The target is the tail fiber assembly protein from Enterobacter cloacae.

Target sequence: MSGYMWGGGIKPREYSSEEYIEKAGSTKKELIANALSQISVIQLKLQSGRRLSESETEKLNITLDYIDEVENIDISMAPNVQWPTSVDLS

Starting nanobody (VHH), numbered sequentially along the chain: QVQLVESGGGLVQAGGSLRLSCAASGATSSLKAMTWFRQAPGKEREFVAAVSRSGALATYLPSVKGRFTISRDNAKNTVYLQMSSLKPEDTAVYYCGGLEIMISTDEDDVDYWGQGTQVTVSS

Predicted structure:
Amino acid sequence: MSGYMWGGGIKPREYSSEEYIEKAGSTKKELIANALSQISVIQLKLQSGRRLSESETEKLNITLDYIDEVENIDISMAPNVQWPTSVDLS
Amino acid sequence: QVQLVESGGGLVQAGGSLRLSCAASGATSSLKAMTWFRQAPGKEREFVAAVSRSGALATYLPSVKGRFTISRDNAKNTVYLQMSSLKPEDTAVYYCGGLEIMISTDEDDVDYWGQGTQVTVSS
């Protein structure tokens, strides 16, 4: 029968290089997924062969440039990684 | 200036597989996307697949979706088209394209073309 506890005390954890790299890899994937979600309608238009407006083209290119920057981050340098600043993509 | 060189074409039986490669050289940092088109005898050139620089976004001609996969090796500046479950109607010259402005399915948006590689699928 479980007693209801209690949060444990908070202790700093030392992470291995591999653990820092794994955390950075997860961050990279999340940033890319979030960026792609911002252009989901544009992706559908591309797959259907529809022309994009000038503003849609600009948003697509800004988003893909951001994704390229994120992909180029060397996660082997974790935890010393600087993620690109997310800019309003509207 | 960007140069594109395709390779990997050939003769293959229906149901078979083939991988095309397109090596890019020159000012390749100017490219936003790479694409494959194909042209069968007597037909217009048609879009097959495109991939963004990082590989995060790819789009396909509906009739090849699920059978063809476009991918990139950024270290080698090479784009690939993995073709599986090939059908005789896939017979065509396959062209690699480079796009400076945006990923697109429109051949008029392609800035650089390769010379093409022949794929022949026999029944």

All structures and outcomes described here were computed from predictions of the binding interface, and none was measured.

## Design 1

A58L, I103Q and D109W together ranked worse than the starting sequence. In the binder, A58 in CDR2 had just reached the target's Q47, while I103 in CDR3 grazed the target's L46, L60 and L64. Binder D109 had formed a salt bridge with target R51. A polar glutamine may have suited those leucines poorly, but the variant could not be placed reliably, so its new contacts were unknown.

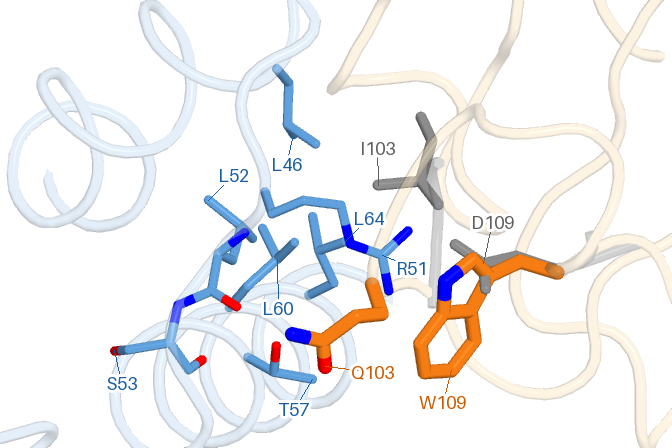
I103Q and D109W are overlaid on the earlier pose, with old side chains gray, new ones orange, and target residues including L46, R51 and L60 blue. In every panel, a dashed line is a polar contact in that particular model; the text goes by what most predictions agree on, which may be fewer bonds.

## Design 2

With S52A, R53A and S54F, predicted binding was far weaker. In this stretch of CDR2, S52 had rested against target L64, R53 had made a salt bridge to target D68, and S54 had touched target D68 and E71, with a backbone hydrogen bond to the former. No dependable pose emerged. Removing a positive charge and adding a hydrophobic ring probably made a poor match for this acidic patch.

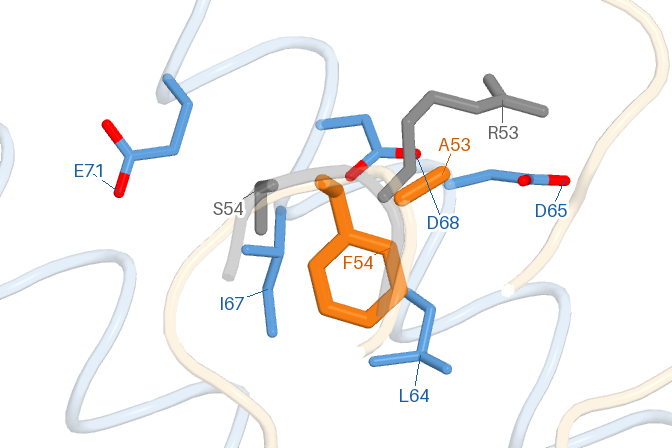
S54F and R53A are overlaid on the earlier pose beside target D65, D68 and E71.

## Design 3

L57S, T105F and D106E were predicted to be strongly deleterious. Binder L57 had lain against target Q43 and L64, T105 had skimmed target L46 and G49, and D106 had paired with target R51. Serine would supply much less hydrophobic surface than leucine, a plausible cost, although the new binding mode was too uncertain to show it.

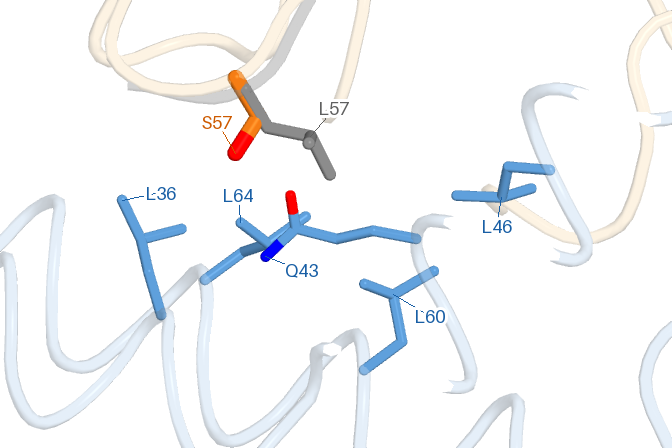
L57S is shown on the earlier pose among target Q43, L46, L60 and L64.

## Design 4

The combination of S52G, I101Q and D109Y ranked far worse. It altered the binder residues that had touched target L64, made a backbone hydrogen bond to target N61 and paired with target R51, respectively. Glycine may have loosened CDR2, but without a trustworthy pose the cause remained open.

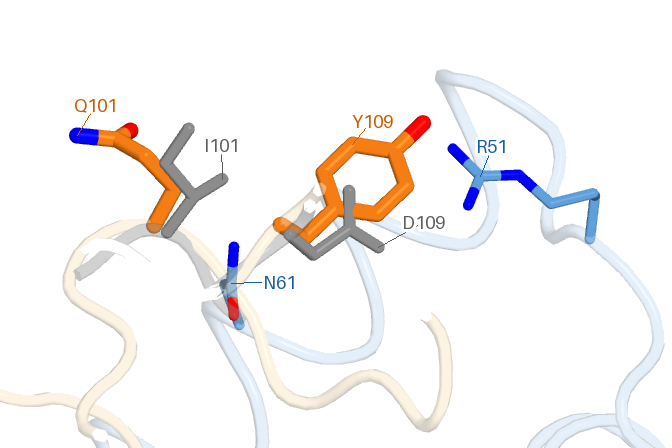
D109Y and I101Q appear on the earlier pose with target R51 and N61.

## Design 5

Predicted binding became much weaker with S52W, T59N and D109W. The binder's small S52 had sat directly against target L64, while its T59 only brushed target L46 and Q47. There may have been too little room for tryptophan at binder position 52, though the prediction settled on no clear arrangement.

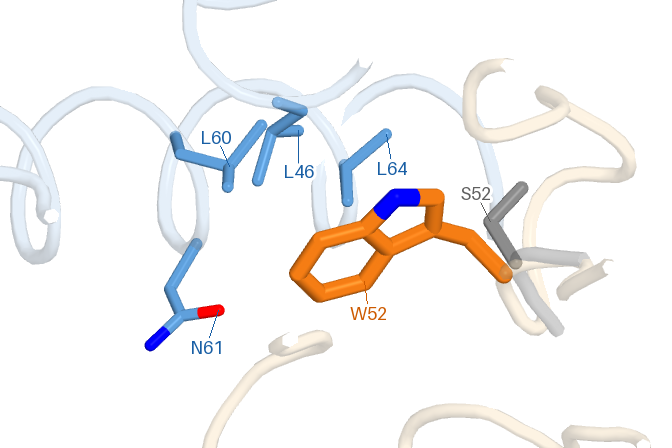
S52W is superimposed on the earlier pose near target L60, N61 and L64.

## Design 6

L57Y, T59S and D109E ranked far worse than the parent sequence. Glutamate kept the charge that had faced target R51, and serine trimmed a residue with only marginal contacts. Tyrosine brought a hydroxyl to the position beside target Q43 and L64, where burying a polar group could be costly. The variant's own contacts could not be established.

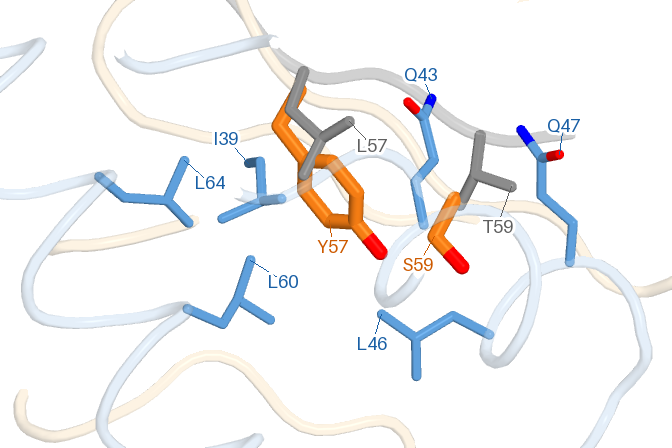
L57Y and T59S are shown with target I39, Q43, Q47 and L64.

## Design 7

A56P, M102W and I103V were predicted to be highly deleterious. Binder A56 had nestled against target L36 and I67, and binder M102 against target T57. Proline restricts the backbone and tryptophan needs more space than methionine, so either might have disturbed the fit. No convincing complex was available to distinguish them.

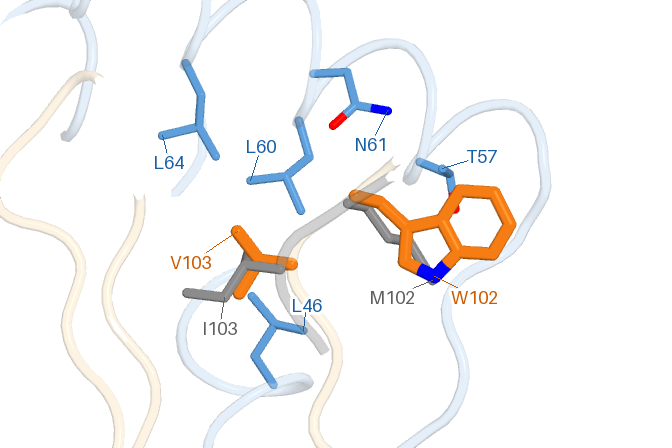
M102W and I103V are laid onto the earlier pose near target T57, L60 and N61.

## Design 8

After R53Q, S54A and A56G, predicted binding was far weaker. Glutamine could not reproduce the salt bridge from binder R53 to target D68, and glycine lacked the methyl group that had faced target L36 and I67. Both losses may have mattered, although the binder's placement was uncertain.

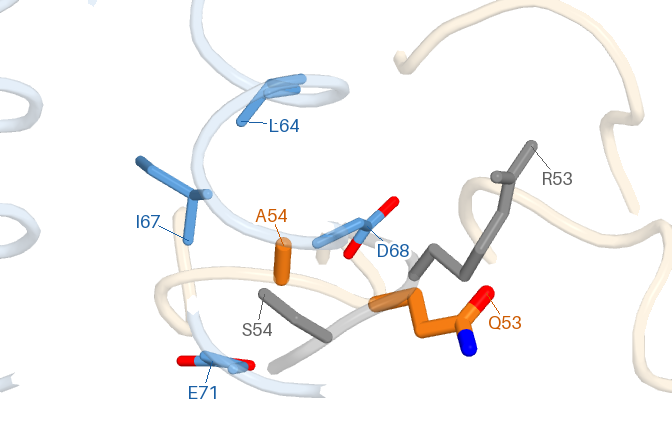
S54A and R53Q are drawn beside target I67, D68 and E71.

## Design 9

The design carrying L57I, A58I and I101T ranked worse. The original binder residues had met target Q43 and L64, lightly touched target Q47, and hydrogen-bonded to target N61, respectively. All three replacements branch close to the backbone, which can change how a loop sits. With no reliable new pose, however, the contacts did not explain the result.

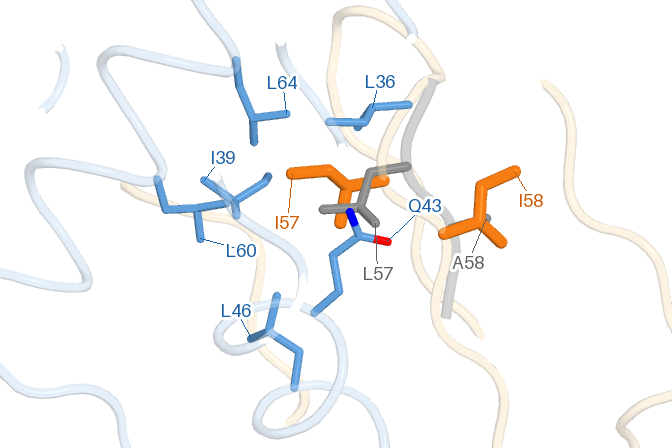
L57I and A58I are placed on the earlier pose with target I39, Q43 and L64.

## Design 10

S52H, S54R and A58R made predicted binding much weaker. Arginine at binder position 54 might seem a natural partner for target D68 and E71, which the serine had touched. Yet all three edits put large side chains where small ones had approached the target. Crowding may have outweighed any attraction, though the geometry stayed unresolved.

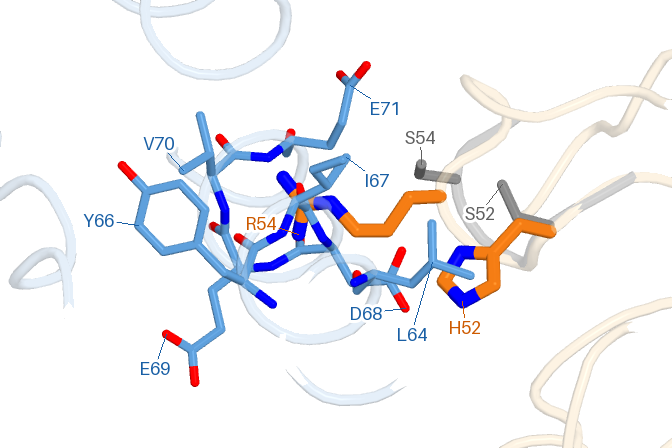
S54R and S52H are overlaid on the earlier pose near target L64, D68 and E71.

## Design 11

With K32R, I103E and T105Y, the modelled interface improved greatly, and this design became the parent sequence. Binder R32 kept the lysine's salt bridge to target D65 and also lay against target N61. Where I103 had only grazed leucines, binder E103 contacted target R51 and T57, formed a salt bridge with that arginine, and made a backbone-to-backbone hydrogen bond with target L52. Binder Y105 rested on target L46, which threonine had hardly reached.

Neighbouring contacts shifted too. Binder M102 left target T57 for L64 and took over from binder I101 the backbone hydrogen bond to target N61. Binder S104 gained contact with target R51, while binder S52 lost its contact with target L64. CDR3 appeared better seated, with an acid facing a base and a ring covering a leucine, but no single edit could be credited.

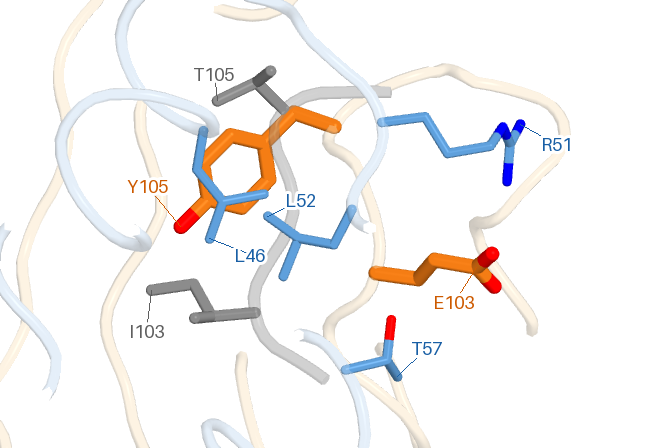
I103E and T105Y are shown with target L46, R51, L52 and T57, with the old binder laid onto the new pose.

## Design 12

R32Y, R53K and S54T caused the modelled interface to deteriorate sharply. Binder Y32 still touched target N61 but offered target D65 a hydrogen bond in place of a salt bridge. Binder K53 paired with target D65 instead of D68, and binder T54 touched target D68 without the earlier backbone hydrogen bond. Binder D106 also lost its salt bridge to target R51. New contacts with target T57, L60 and L64 apparently did not make up for these polar losses.

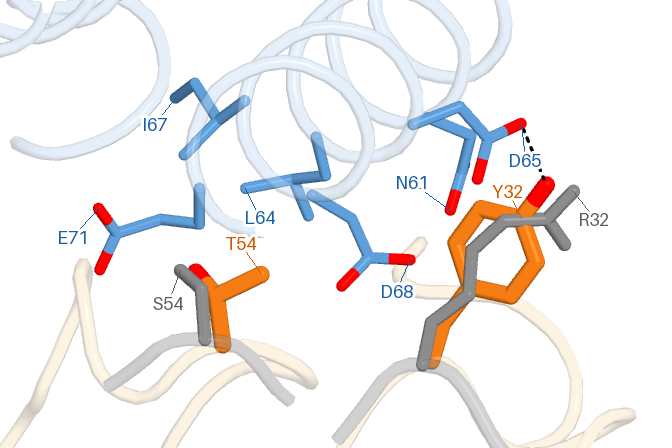
R32Y and S54T appear beside target N61, D65 and D68.

## Design 13

L31I, R32K and E103Y ranked far worse than the parent sequence. Binder position 31 had no consistent target contact before or after, and binder K32 preserved the interactions with target N61 and D65. Binder Y103 still touched target T57 but lost the salt bridge to target R51 and the backbone hydrogen bond to target L52. Binder S104 also came away from target R51. This pointed to E103Y as the likeliest cause, without isolating it.

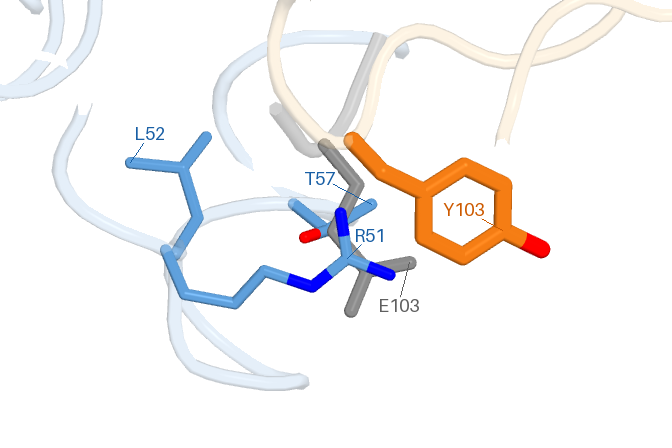
E103Y is drawn with target R51, L52 and T57.

## Design 14

E103F, Y105R and D109S were predicted to be severely deleterious. They removed two acidic partners of target R51 and replaced the ring on target L46 with a positive side chain. The binder could not be positioned with confidence, but a more positive CDR3 would be expected to suit target R51 poorly.

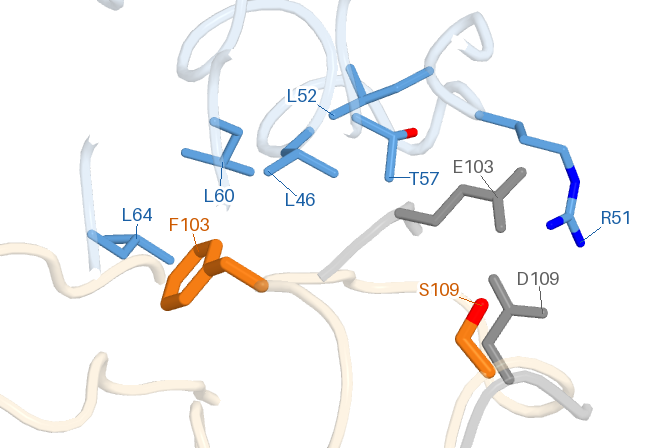
E103F and D109S are superimposed on the earlier pose near target R51, L52 and T57.

## Design 15

Predicted binding was far weaker with L57M, T59N and D106E. In the parent sequence, these positions had contacted target Q43, Q47 and R51, respectively. Each edit broadly preserved its residue's chemistry, so length and shape may have mattered, but no credible pose showed how.

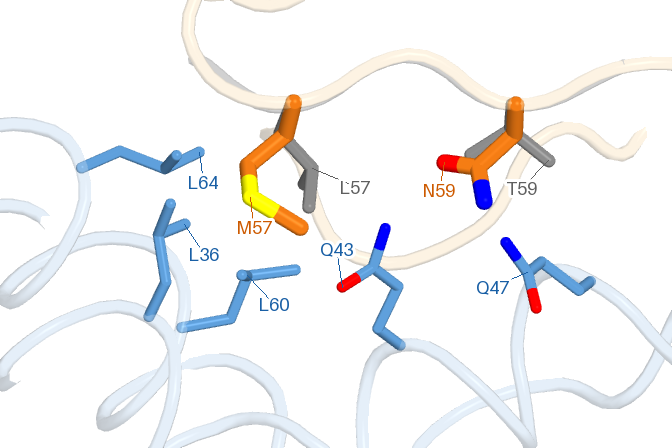
L57M and T59N are shown on the earlier pose with target Q43, Q47 and L64.

## Design 16

The set R32T, R53L and S104N ranked far worse. The two binder arginines had formed salt bridges with target D65 and D68, and binder S104 had leaned on target R51. Losing both positive charges opposite the acidic patch was a likely explanation, although the resulting contacts were undetermined.

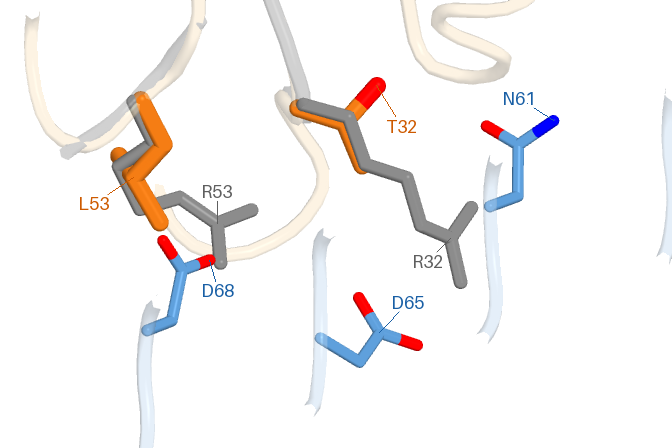
R53L and R32T are laid onto the earlier pose beside target N61, D65 and D68.

## Design 17

L57F, A58I and D109A were predicted to be beneficial, and all three were carried into the parent sequence. Binder L57 had by then rested only on target Q43, whereas F57 also reached target I39, L46, L60 and L64. Binder I58 gained a backbone hydrogen bond to target Q43, and binder M102 added contact with target L60. Binder A109 gave up the salt bridge to target R51 and made no lasting contact.

Filling the hydrophobic surface between the target's helices plausibly drove the gain, though the edits were not separated. The salt bridge from binder position 109 was evidently dispensable here, perhaps because other CDR3 acids still engaged target R51.

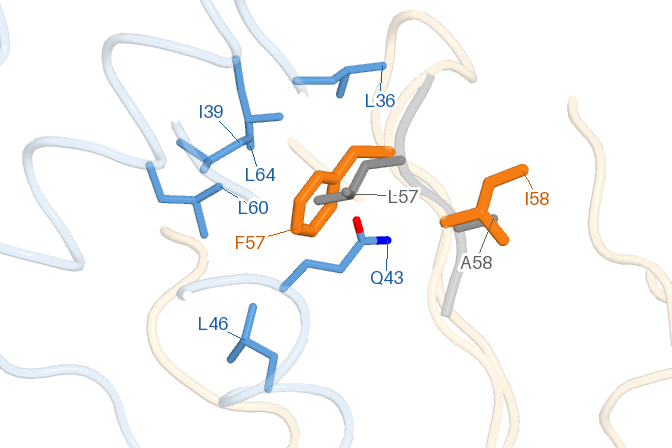
L57F and A58I are shown among target I39, Q43, L46, L60 and L64.

## Design 18

S54G, F57Y and E100S ranked far worse than the parent sequence. Binder S54 had hydrogen-bonded to target D68, F57 had covered the target's hydrophobic patch, and E100 had only skimmed target N61. The prediction gave no firm placement. As in design 6, a tyrosine hydroxyl may have been unwelcome among the target's leucines, though glycine could also have unsettled CDR2.

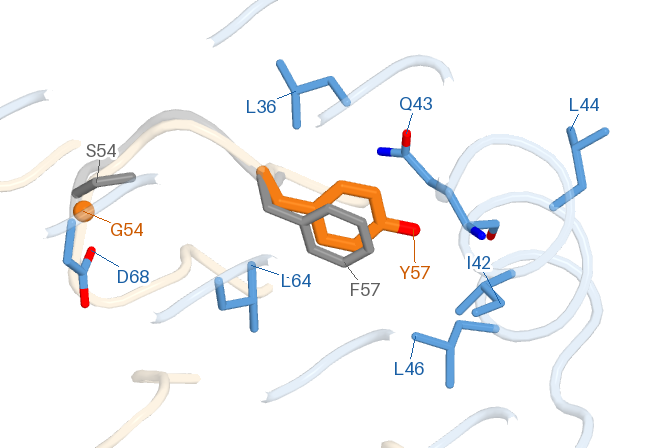
F57Y and S54G are overlaid on the earlier pose near target Q43, L46, L64 and D68.

## What the predictions favor

Design 17 was the best overall. It carried K32R, L57F, A58I, I103E, T105Y and D109A, ranked far better than the start, and had a confidently predicted interface.

Final sequence: QVQLVESGGGLVQAGGSLRLSCAASGATSSLRAMTWFRQAPGKEREFVAAVSRSGAFITYLPSVKGRFTISRDNAKNTVYLQMSSLKPEDTAVYYCGGLEIMESYDEDAVDYWGQGTQVTVSS

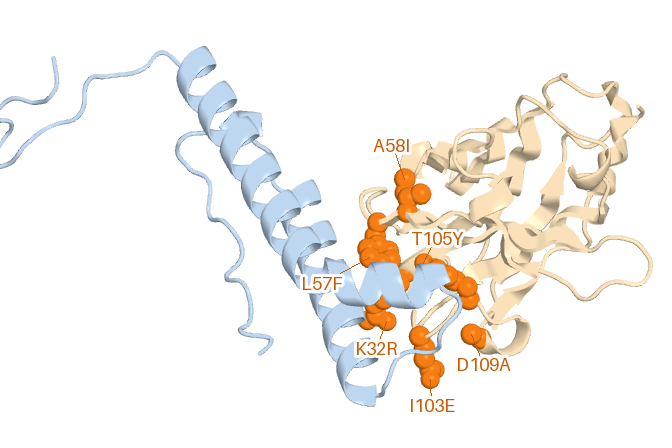
The whole final complex is shown with the target pale blue, the binder pale orange, and side chains that differ from the start as orange spheres.

The predictions favor a hydrophobic centre flanked by two oppositely charged regions. In the centre, binder F57 covered target I39, L46, L60 and L64, supported by binder M102 and Y105. On one side, binder R32 and R53 paired with target D65 and D68, with the small S54 of the binder close by. On the other, binder E103, D106 and D108 formed salt bridges with target R51, and no acid was needed at binder position 109. Backbone hydrogen bonds linked binder positions 54, 58, 102 and 103 to target D68, Q43, N61 and L52, respectively.

Because edits always came in groups, the warnings are inferences. The predictions argue against removing the positive charges at binder positions 32 and 53, replacing E103 with an aromatic residue, putting a hydroxyl-bearing side chain at 57, or introducing bulky residues or glycine at 52 and 54.